Building a nanobody interface on a DUF6894 domain, one variant at a time

Some protein surfaces offer a binder one dominant feature, such as a greasy pocket or a patch of a single charge. This one, on a DUF6894 domain-containing protein from Aureimonas, mixes everything at close range. Oily side chains lie beside acids, and a few basic residues sit among them. A binder has to bury the oily parts without stranding a charge, and answer each charge with its opposite. The binder here is a nanobody, a single antibody domain that reaches its target mainly through three loops, CDR1, CDR2 and CDR3.

Every structure and every ranking below comes from computation, not from an experiment, so whether any of these designs really binds is unknown.

Target sequence: MMRFFFDIRDKETLIRDPDGSEFPNLRTACQDATLAARELMAEALLRGKPLGGRAFEIRDANGTLLCTLPFNEAIPIG

Starting nanobody: QVQLQESGGGLVQPGGSLRLSCAASGTDFGLSIFGWYRQAPGKERELVASIFVLRRIKYAESVEGRFTISRDNVKNTLYLQMNSLKPEDTAMYYCRDKYSGSWGQGTQVTVSS

Structure prediction before any mutation:
């Protein structure tokens, strides 16, 4: 189990994940991030808010950026 | 500005139950991520449970199966149902809006016979 931090980038603002979450590997963490992004975008859609412009920045405990997942890439379109 | 108000704490016997509430204002509640934390005397504040919008829920190992976090996006309220309470659950319980970093003022839970 490794701890990954799911920071949210909104343009110039970075909202840090203070706690992190444990996953067996980065691939599993990125799969969870995809589901989380879909949840956030579904709620934004229901509230009439913009769907784009945010991304997860997944980091390890040392602060190293391991993966960037733009929210709009989490949606399965066509 | 974000304001968080916890309630529902109290004194309860071991094996009992409590339901904590956290009323939120000044935030876009439905688009935020929330957590419950606790701090026992002489210890560091620790994450107890967190919830994304609808389904990504995480529990501390010590409370899994006994505590349930939920949210009501109509009432802008976060909940923590605590069952099968143990003396080691005694702590001040805080809710937190993880996007703003804001904390509530806390509600005391005391489990003793």
């Amino acid at each position: 189990m490794m701890r990954f931090f799911f920071d949210i980038r909104d343009k110039e603002t970075l909202i840090r994940d203070p706690d992190g979450s444990e996953f067996p590997n980065l691939r599993t963490a990125c799969q969870d991030a995809t589901l989380a992004a879909r949840e956030l975008m579904a709620e934004a859609l229901l509230r009439g808010k913009p769907l784009g412009g945010r991304a997860f920045e997944i980091r390890d405990a040392n602060g190293t950026l391991l993966c960037t997942l733009p929210f709009n890439e989490a949606i399965p379109i066509g | 500005q974000v304001q968080l108000q916890e309630s529902g704490g109290g004194l309860v016997q071991p094996g009992g139950s409590l339901r904590l509430s956290c009323a939120a204002s000044g935030t876009d509640f439905g688009l935020s991520i929330f957590g419950w934390y606790r701090q026992a005397p002489g210890k560091e504040r620790e994450l107890v449970a967190s919830i994304f919008v609808l389904r990504r829920i995480k529990y501390a190992e010590s409370v899994e199966g006994r505590f349930t976090i939920s949210r009501d996006n109509v009432k802008n309220t976060l909940y923590l149902q605590m069952n099968s309470l143990k003396p080691e659950d005694t702590a001040m319980y805080y809710c937190r809006d993880k996007y703003s970093g804001s904390w509530g003022q806390g509600t005391q839970v005391t489990v003793s016979s």

Residues are numbered sequentially along each chain as shown, not by an antibody scheme. On the target, a helix carries D32, L35, A36, E39, L40, E43, A44 and R47. Neighboring strands add F6, I8, I15, S21, F23 and F56, and loops supply R16, D17, P18, D19 and K49. The starting nanobody is the first template, and a variant replaces it only by ranking better.

What does a long, charged side chain do in CDR1? The first variant is G30R. The template has no reliably predicted placement on the target, so no contacts can be assigned to G30.

Prediction: the variant ranks worse, and the template stays. R30 has no dependable placement either, so the contacts cannot explain the drop.

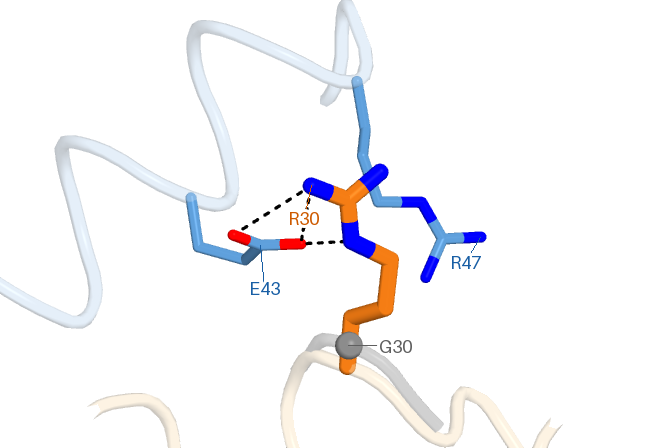
Close-up of G30R, with the old side chain in gray, the new one in orange and the target's E43 and R47 in blue. Throughout, dashed lines are the polar contacts of just the one model drawn; some don't hold up in repeat predictions, and the text doesn't count them.

Can one basic residue stand in for another in CDR2? The replacement is R56K, which keeps the positive charge but changes the shape of the group carrying it. The contacts of R56 are still unknown at this stage.

Prediction: computed binding goes down, and the template is kept. With no trustworthy pose before or after, the reason stays open.

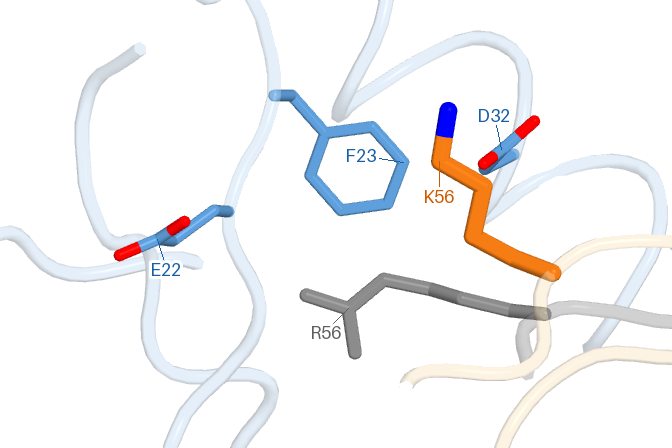
Close-up of R56K, with the old binder laid onto the new pose and the target's E22, F23 and D32 drawn.

What if several loop positions change together? This variant combines G30A in CDR1, L54G and R55G in CDR2, and G101T in CDR3. None of the four old residues has a contact that can be read with confidence.

Prediction: the variant ranks far better and becomes the template. The nanobody now has a confident predicted pose. A30 rests against the target's E43 and R47, and the backbone of G54 hydrogen-bonds to E39, while G55 and T101 make no lasting contact. Small residues may let CDR2 sit closer to the helix, but the four changes came together, so none can be credited alone.

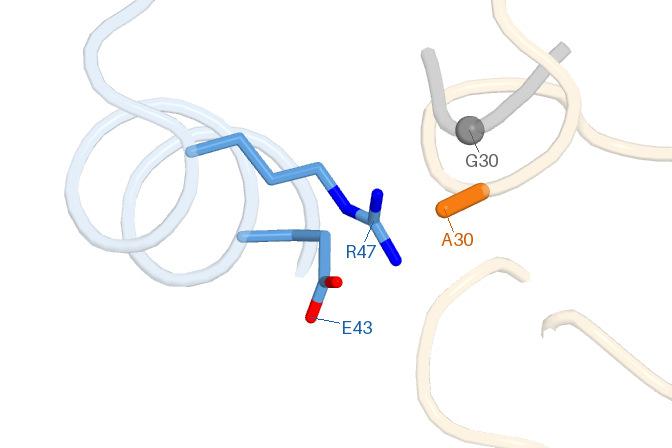
Close-up of G30A, with the target's E43 and R47 drawn.

How much polar and aromatic chemistry can be traded away at once? The replacements are D28Q in CDR1, R56N and K58T in CDR2, and Y99V in CDR3. In the template, D28 forms a salt bridge with the target's K49. R56 pairs with D32 and E39 and lies against L35, while K58 only grazes S21, F23 and D32. Y99 hydrogen-bonds through its side chain to the backbone of F6 and covers I8, I15, R16 and D17.

Prediction: the variant ranks far worse, the confident pose is lost, and the template stays. The set removes three charges and an aromatic ring, a plausible cause as a whole, though the shares cannot be separated.

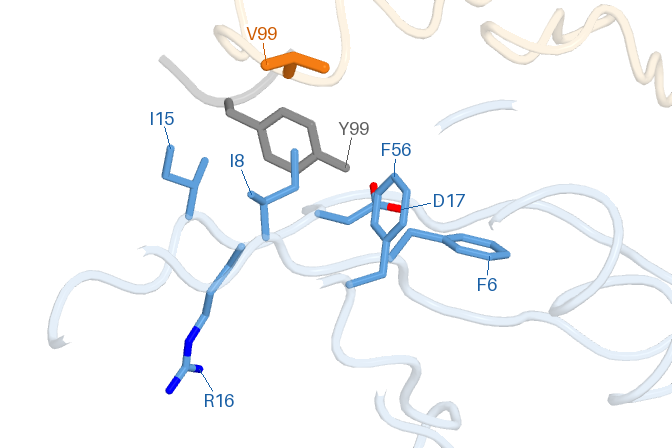
Close-up of Y99V, with the target's F6, I8, I15, R16, D17 and F56 drawn.

Does R96, at the start of CDR3, matter if it has little to hold? The replacement is R96Y. The arginine makes only a light contact with the target's P18.

Prediction: computed binding goes down by a large margin, and the template is unchanged. Y96 comes without a dependable pose. So slight a contact does not account for so large a loss, and the cause remains unclear.

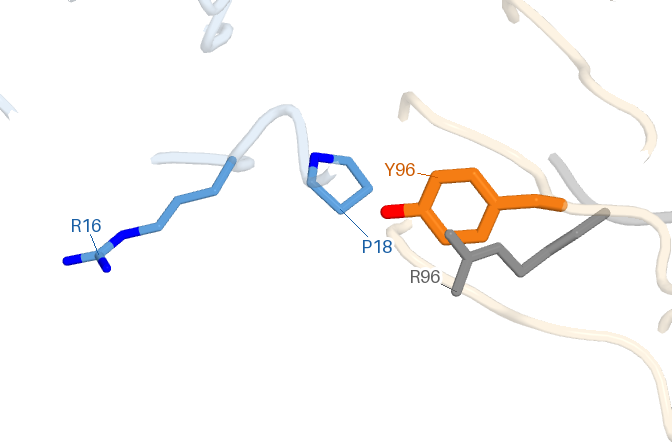
Close-up of R96Y, with the target's R16 and P18 drawn.

Will another nitrogen-bearing side chain do the work of R56? The variant is R56H. In the template this CDR2 arginine bridges the target's D32 and E39 and lies along L35.

Prediction: the variant ranks far worse, no pose can be trusted, and the template holds. Histidine is shorter and usually carries little positive charge near neutral pH, so it is probably a poor partner for two acids.

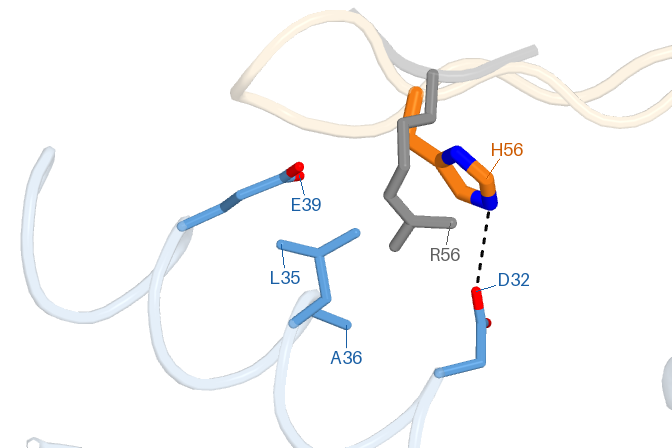
Close-up of R56H, with the target's D32, L35, A36 and E39 drawn.

What if both CDR2 and CDR3 are given bulkier side chains? This variant joins V53F and G54N in CDR2 with R96I and Y99R in CDR3. V53 nestles against the target's E39, L40 and E43, and the backbone of G54 bonds to E39. R96 touches P18 lightly, and Y99 holds the F6 backbone and covers I8, I15, R16 and D17.

Prediction: it ranks far worse, and the template stays. The nanobody takes a different pose, in which F53 meets F6, A36 and F56, and N54 hydrogen-bonds to D32. I96 finds no stable partner. R99 still bonds to the F6 backbone and touches I8 and I15, but no longer R16 or D17. New contacts evidently do not make up for the old arrangement, and the four effects cannot be told apart.

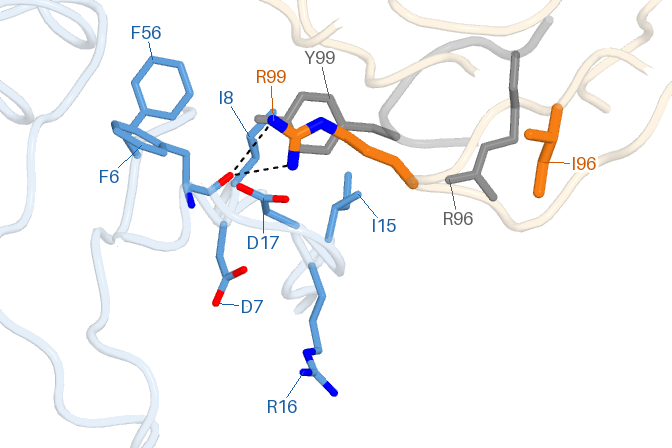
Close-up of Y99R and R96I, with the target's F6, D7, I8, I15, R16, D17 and F56 drawn.

Could CDR1 reach for an acid instead of burying a greasy side chain? The replacement is L31R. The leucine sits against the target's E43, A44 and K49.

Prediction: computed binding falls sharply, the pose becomes unreliable, and the template is retained. E43 might have welcomed the arginine, but K49 carries the same charge, and the oily contact is gone. That combination is a likely reason.

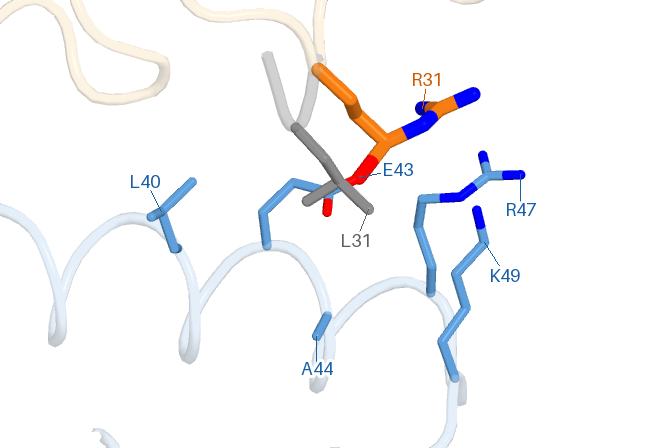
Close-up of L31R, with the target's L40, E43, A44, R47 and K49 drawn.

Is there room for one extra methyl group at G54? The variant is G54A. This CDR2 glycine offers its backbone to the target's E39.

Prediction: the variant ranks worse, though not drastically, and the template remains. A54 touches E39, but the backbone hydrogen bond is gone. Elsewhere L31 gains contact with R47, while R56 lets go of L35. The added bulk probably disturbs a close fit.

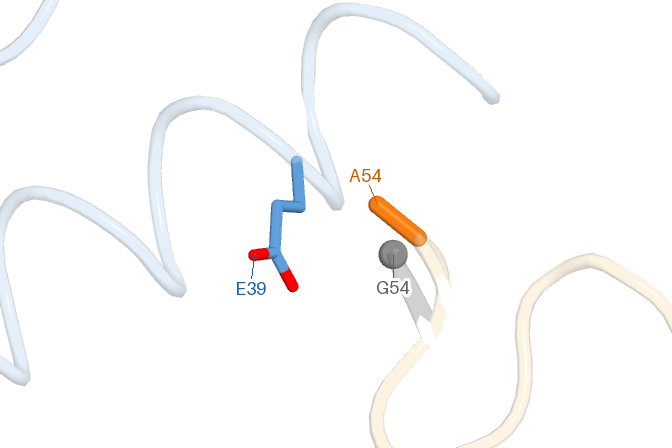
Close-up of G54A, with the target's E39 drawn.

What does reversing or removing charge across the loops do? The replacements are D28R in CDR1, R56Y and K58R in CDR2, and R96M in CDR3. The template's D28 pairs with the target's K49, and R56 with D32 and E39 while also touching L35. K58 skims S21, F23 and D32, and R96 brushes P18.

Prediction: the variant ranks far worse with no settled pose, and the template carries on. R28 would face K49 with a like charge, and Y56 cannot form the old salt bridges. Either could contribute, but the group does not say which does.

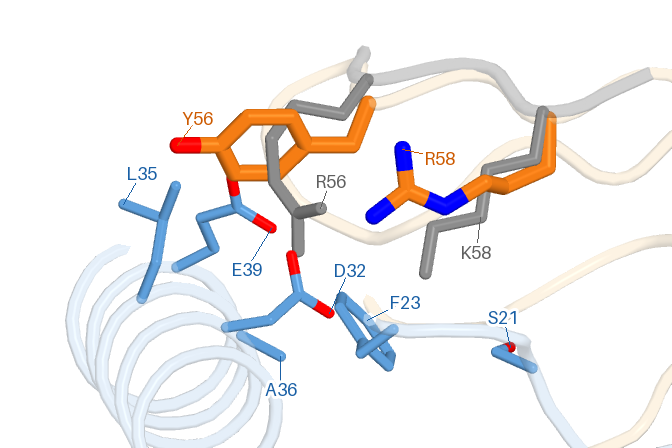
Close-up of R56Y and K58R, with the variant laid onto the earlier design's pose and the target's S21, F23, D32, L35, A36 and E39 drawn.

With two target acids nearby, would a lysine improve on V53? The replacement is V53K. The CDR2 valine lies against E39, L40 and E43.

Prediction: computed binding goes far down, the predicted pose dissolves, and the template stands. Nearby acids do not guarantee a salt bridge. The likelier story is that a long, charged chain fits poorly where a compact, oily one sat beside L40.

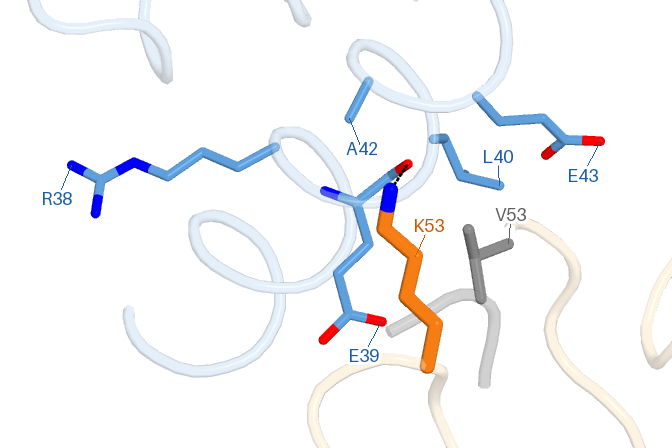
Close-up of V53K, with the target's R38, E39, L40, A42 and E43 drawn.

Can oily side chains carry more of the interface? This variant has A30V and L31V in CDR1, R56M in CDR2 and Y99F in CDR3. A30 touches the target's E43 and R47, and L31 covers E43, A44 and K49. R56 bridges D32 and E39 and touches L35, while Y99 bonds to the F6 backbone and covers I8, I15, R16 and D17.

Prediction: it ranks far worse, its pose is not credible, and the template stays. M56 cannot make a salt bridge, and F99 lacks the hydroxyl needed for tyrosine's hydrogen bond. Both losses plausibly hurt, but the variant does not isolate either.

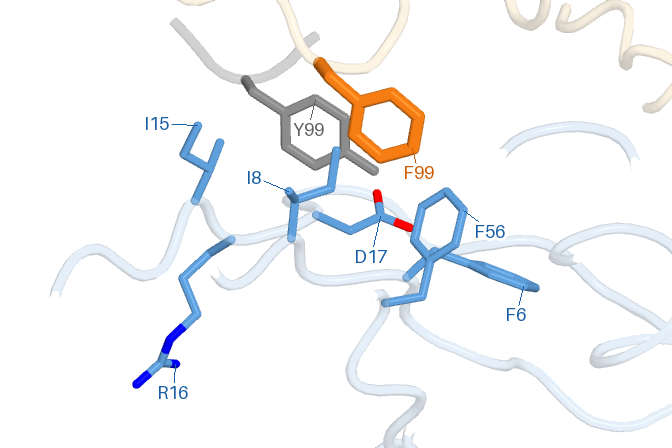
Close-up of Y99F, with the target's F6, I8, I15, R16, D17 and F56 drawn.

What does a single hydroxyl add at F52? The variant is F52Y. The CDR2 phenylalanine makes only glancing contact with the target's A36 and E39.

Prediction: the variant ranks better and becomes the template. Y52 still touches lightly, now at S21 and E39. A ring with a polar end may suit this mixed edge better, though such faint contacts make that a tentative reading.

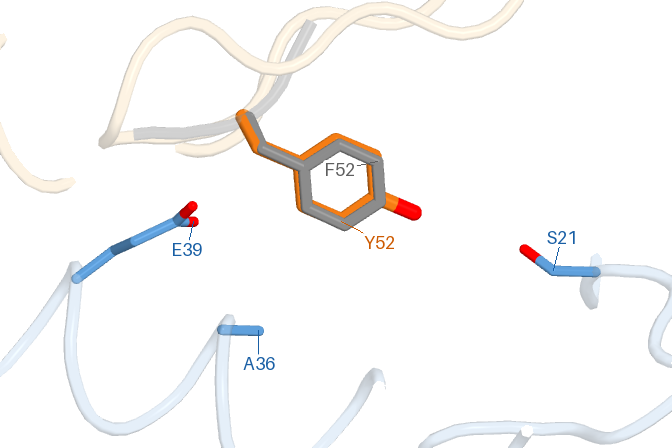
Close-up of F52Y, with the target's S21, A36 and E39 drawn.

What happens when the charge at K98 is flipped? The replacement is K98D. This CDR3 lysine forms salt bridges with the target's D17 and D19.

Prediction: the variant ranks far worse, without a reliable pose, and the template is kept. An aspartate facing two aspartates should turn attraction into repulsion, which fits the size of the loss.

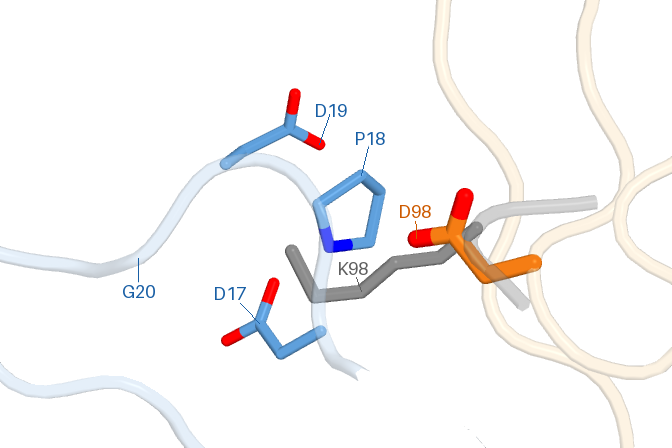
Close-up of K98D, with the variant laid onto the earlier design's pose and the target's D17, P18, D19 and G20 drawn.

Does it matter which basic residue fills position 58? The variant is K58R. In the current template, this CDR2 lysine forms a salt bridge with the target's D32.

Prediction: the ranking is about the same, so the template keeps its lysine. R58 preserves the bridge to D32 and also lies against F23. The shared positive charge probably explains why so little changes.

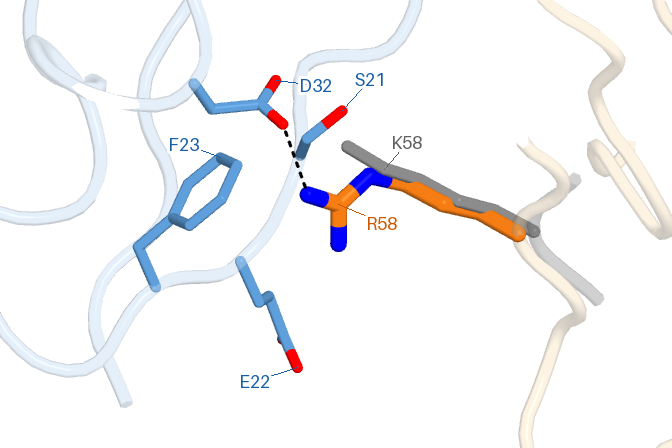
Close-up of K58R, with the target's S21, E22, F23 and D32 drawn.

Can a residue that does not touch the target still matter? The replacement is I57T, in CDR2, where the isoleucine has no lasting contact with the target.

Prediction: the variant ranks better and becomes the template. T57 makes no lasting contact either, so the interface does not show where the gain comes from.

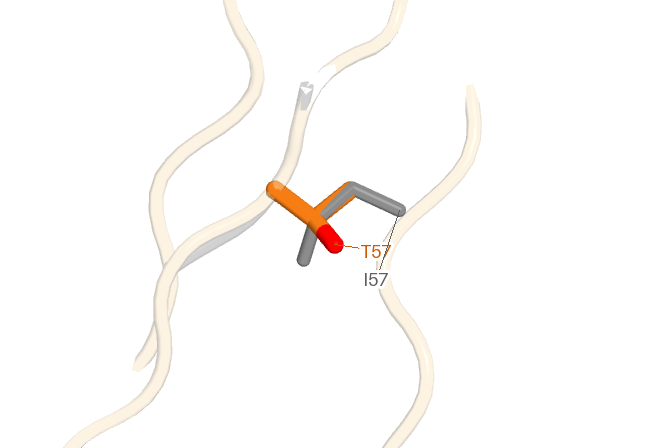
Close-up of I57T, where no target residue is close enough to be drawn.

What if the main contact positions change together once more? This variant combines L31M in CDR1, G54D and R56G in CDR2, and Y99R in CDR3. L31 covers the target's E43, A44 and K49, and G54 now touches E39 only lightly. R56 bridges D32 and E39 and lies against L35 and E39, while Y99 holds the F6 backbone and covers I8, I15, R16 and D17.

Prediction: computed binding drops far down, no firm pose remains, and the template stays. R56G deletes a whole charged side chain and G54D puts an acid near E39. Both look unfavorable, but the blame cannot be divided.

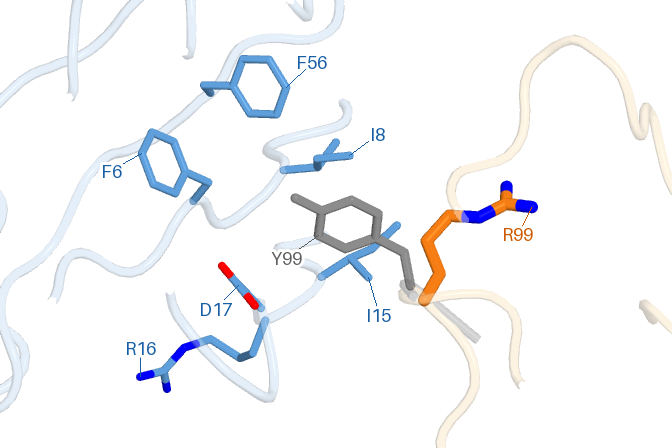
Close-up of Y99R, with the variant laid onto the earlier design's pose and the target's F6, I8, I15, R16, D17 and F56 drawn.

And what does Y99R do alone? The CDR3 tyrosine still bonds to the target's F6 backbone and covers I8, I15, R16 and D17.

Prediction: the variant ranks far worse, the pose is no longer dependable, and the template is unchanged. Arginine brings a positive charge close to R16 and gives up the aromatic ring beside I8 and I15, a likely reason for the loss.

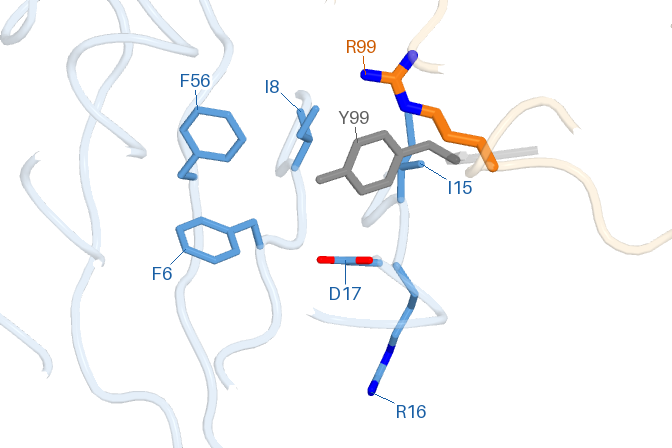
Close-up of Y99R as a single replacement, with the target's F6, I8, I15, R16, D17 and F56 drawn.

The last template is therefore the best design overall. It carries G30A/F52Y/L54G/R55G/I57T/G101T relative to the start, ranks far better than it, and has a confident predicted interface.

Final nanobody: QVQLQESGGGLVQPGGSLRLSCAASGTDFALSIFGWYRQAPGKERELVASIYVGGRTKYAESVEGRFTISRDNVKNTLYLQMNSLKPEDTAMYYCRDKYSTSWGQGTQVTVSS

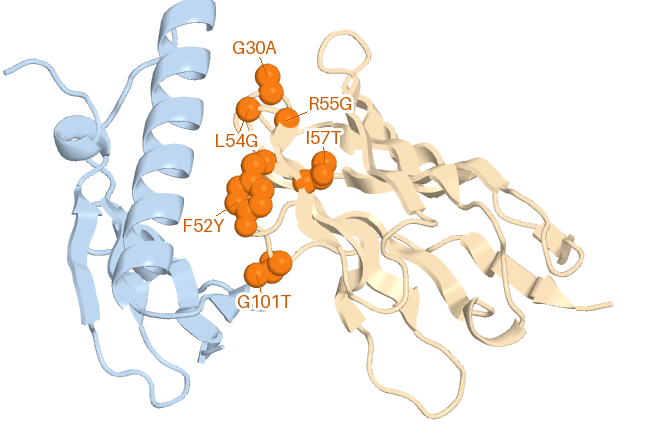
The whole final complex, with the target in pale blue, the binder in pale orange and the side chains that differ from the start as orange spheres.

What does this target want from a binder? The predictions favor Y99 at the center of the CDR3 contact, where it combines a ring over I8 and I15 with a hydrogen bond to the F6 backbone. Arginine fails there alone, while valine and phenylalanine appear only in losing groups. Next to it, position 98 calls for a positive charge facing D17 and D19, and an acid is to be avoided.

Along the helix, the predictions favor arginine at 56, between D32 and E39. Histidine loses badly on its own, and lysine ranked worse in the starting design, before there was a pose to interpret. Position 58 also wants a positive charge for D32, and lysine and arginine serve about equally. Positions 53 and 31 favor compact, oily side chains, valine and leucine, and each loses heavily when given a positive charge, even with acids nearby. Other oily choices there were tried only in groups, so they remain unsettled.

Position 54 favors glycine, since even alanine ranks worse. Tyrosine is preferred over phenylalanine at 52. In CDR1, D28 pairs with K49, and both groups that replaced it lost, though neither isolates its role. In the framework, Y37 hydrogen-bonds to D19 and L47 rests against it, but neither was varied. R96 and T57 are reminders of what contacts leave out: the predictions favor keeping both, for reasons the interface does not reveal.

The broad lesson is to match each charge with its opposite, keep oily side chains where the surface is oily, and leave CDR2 slim where it meets the helix.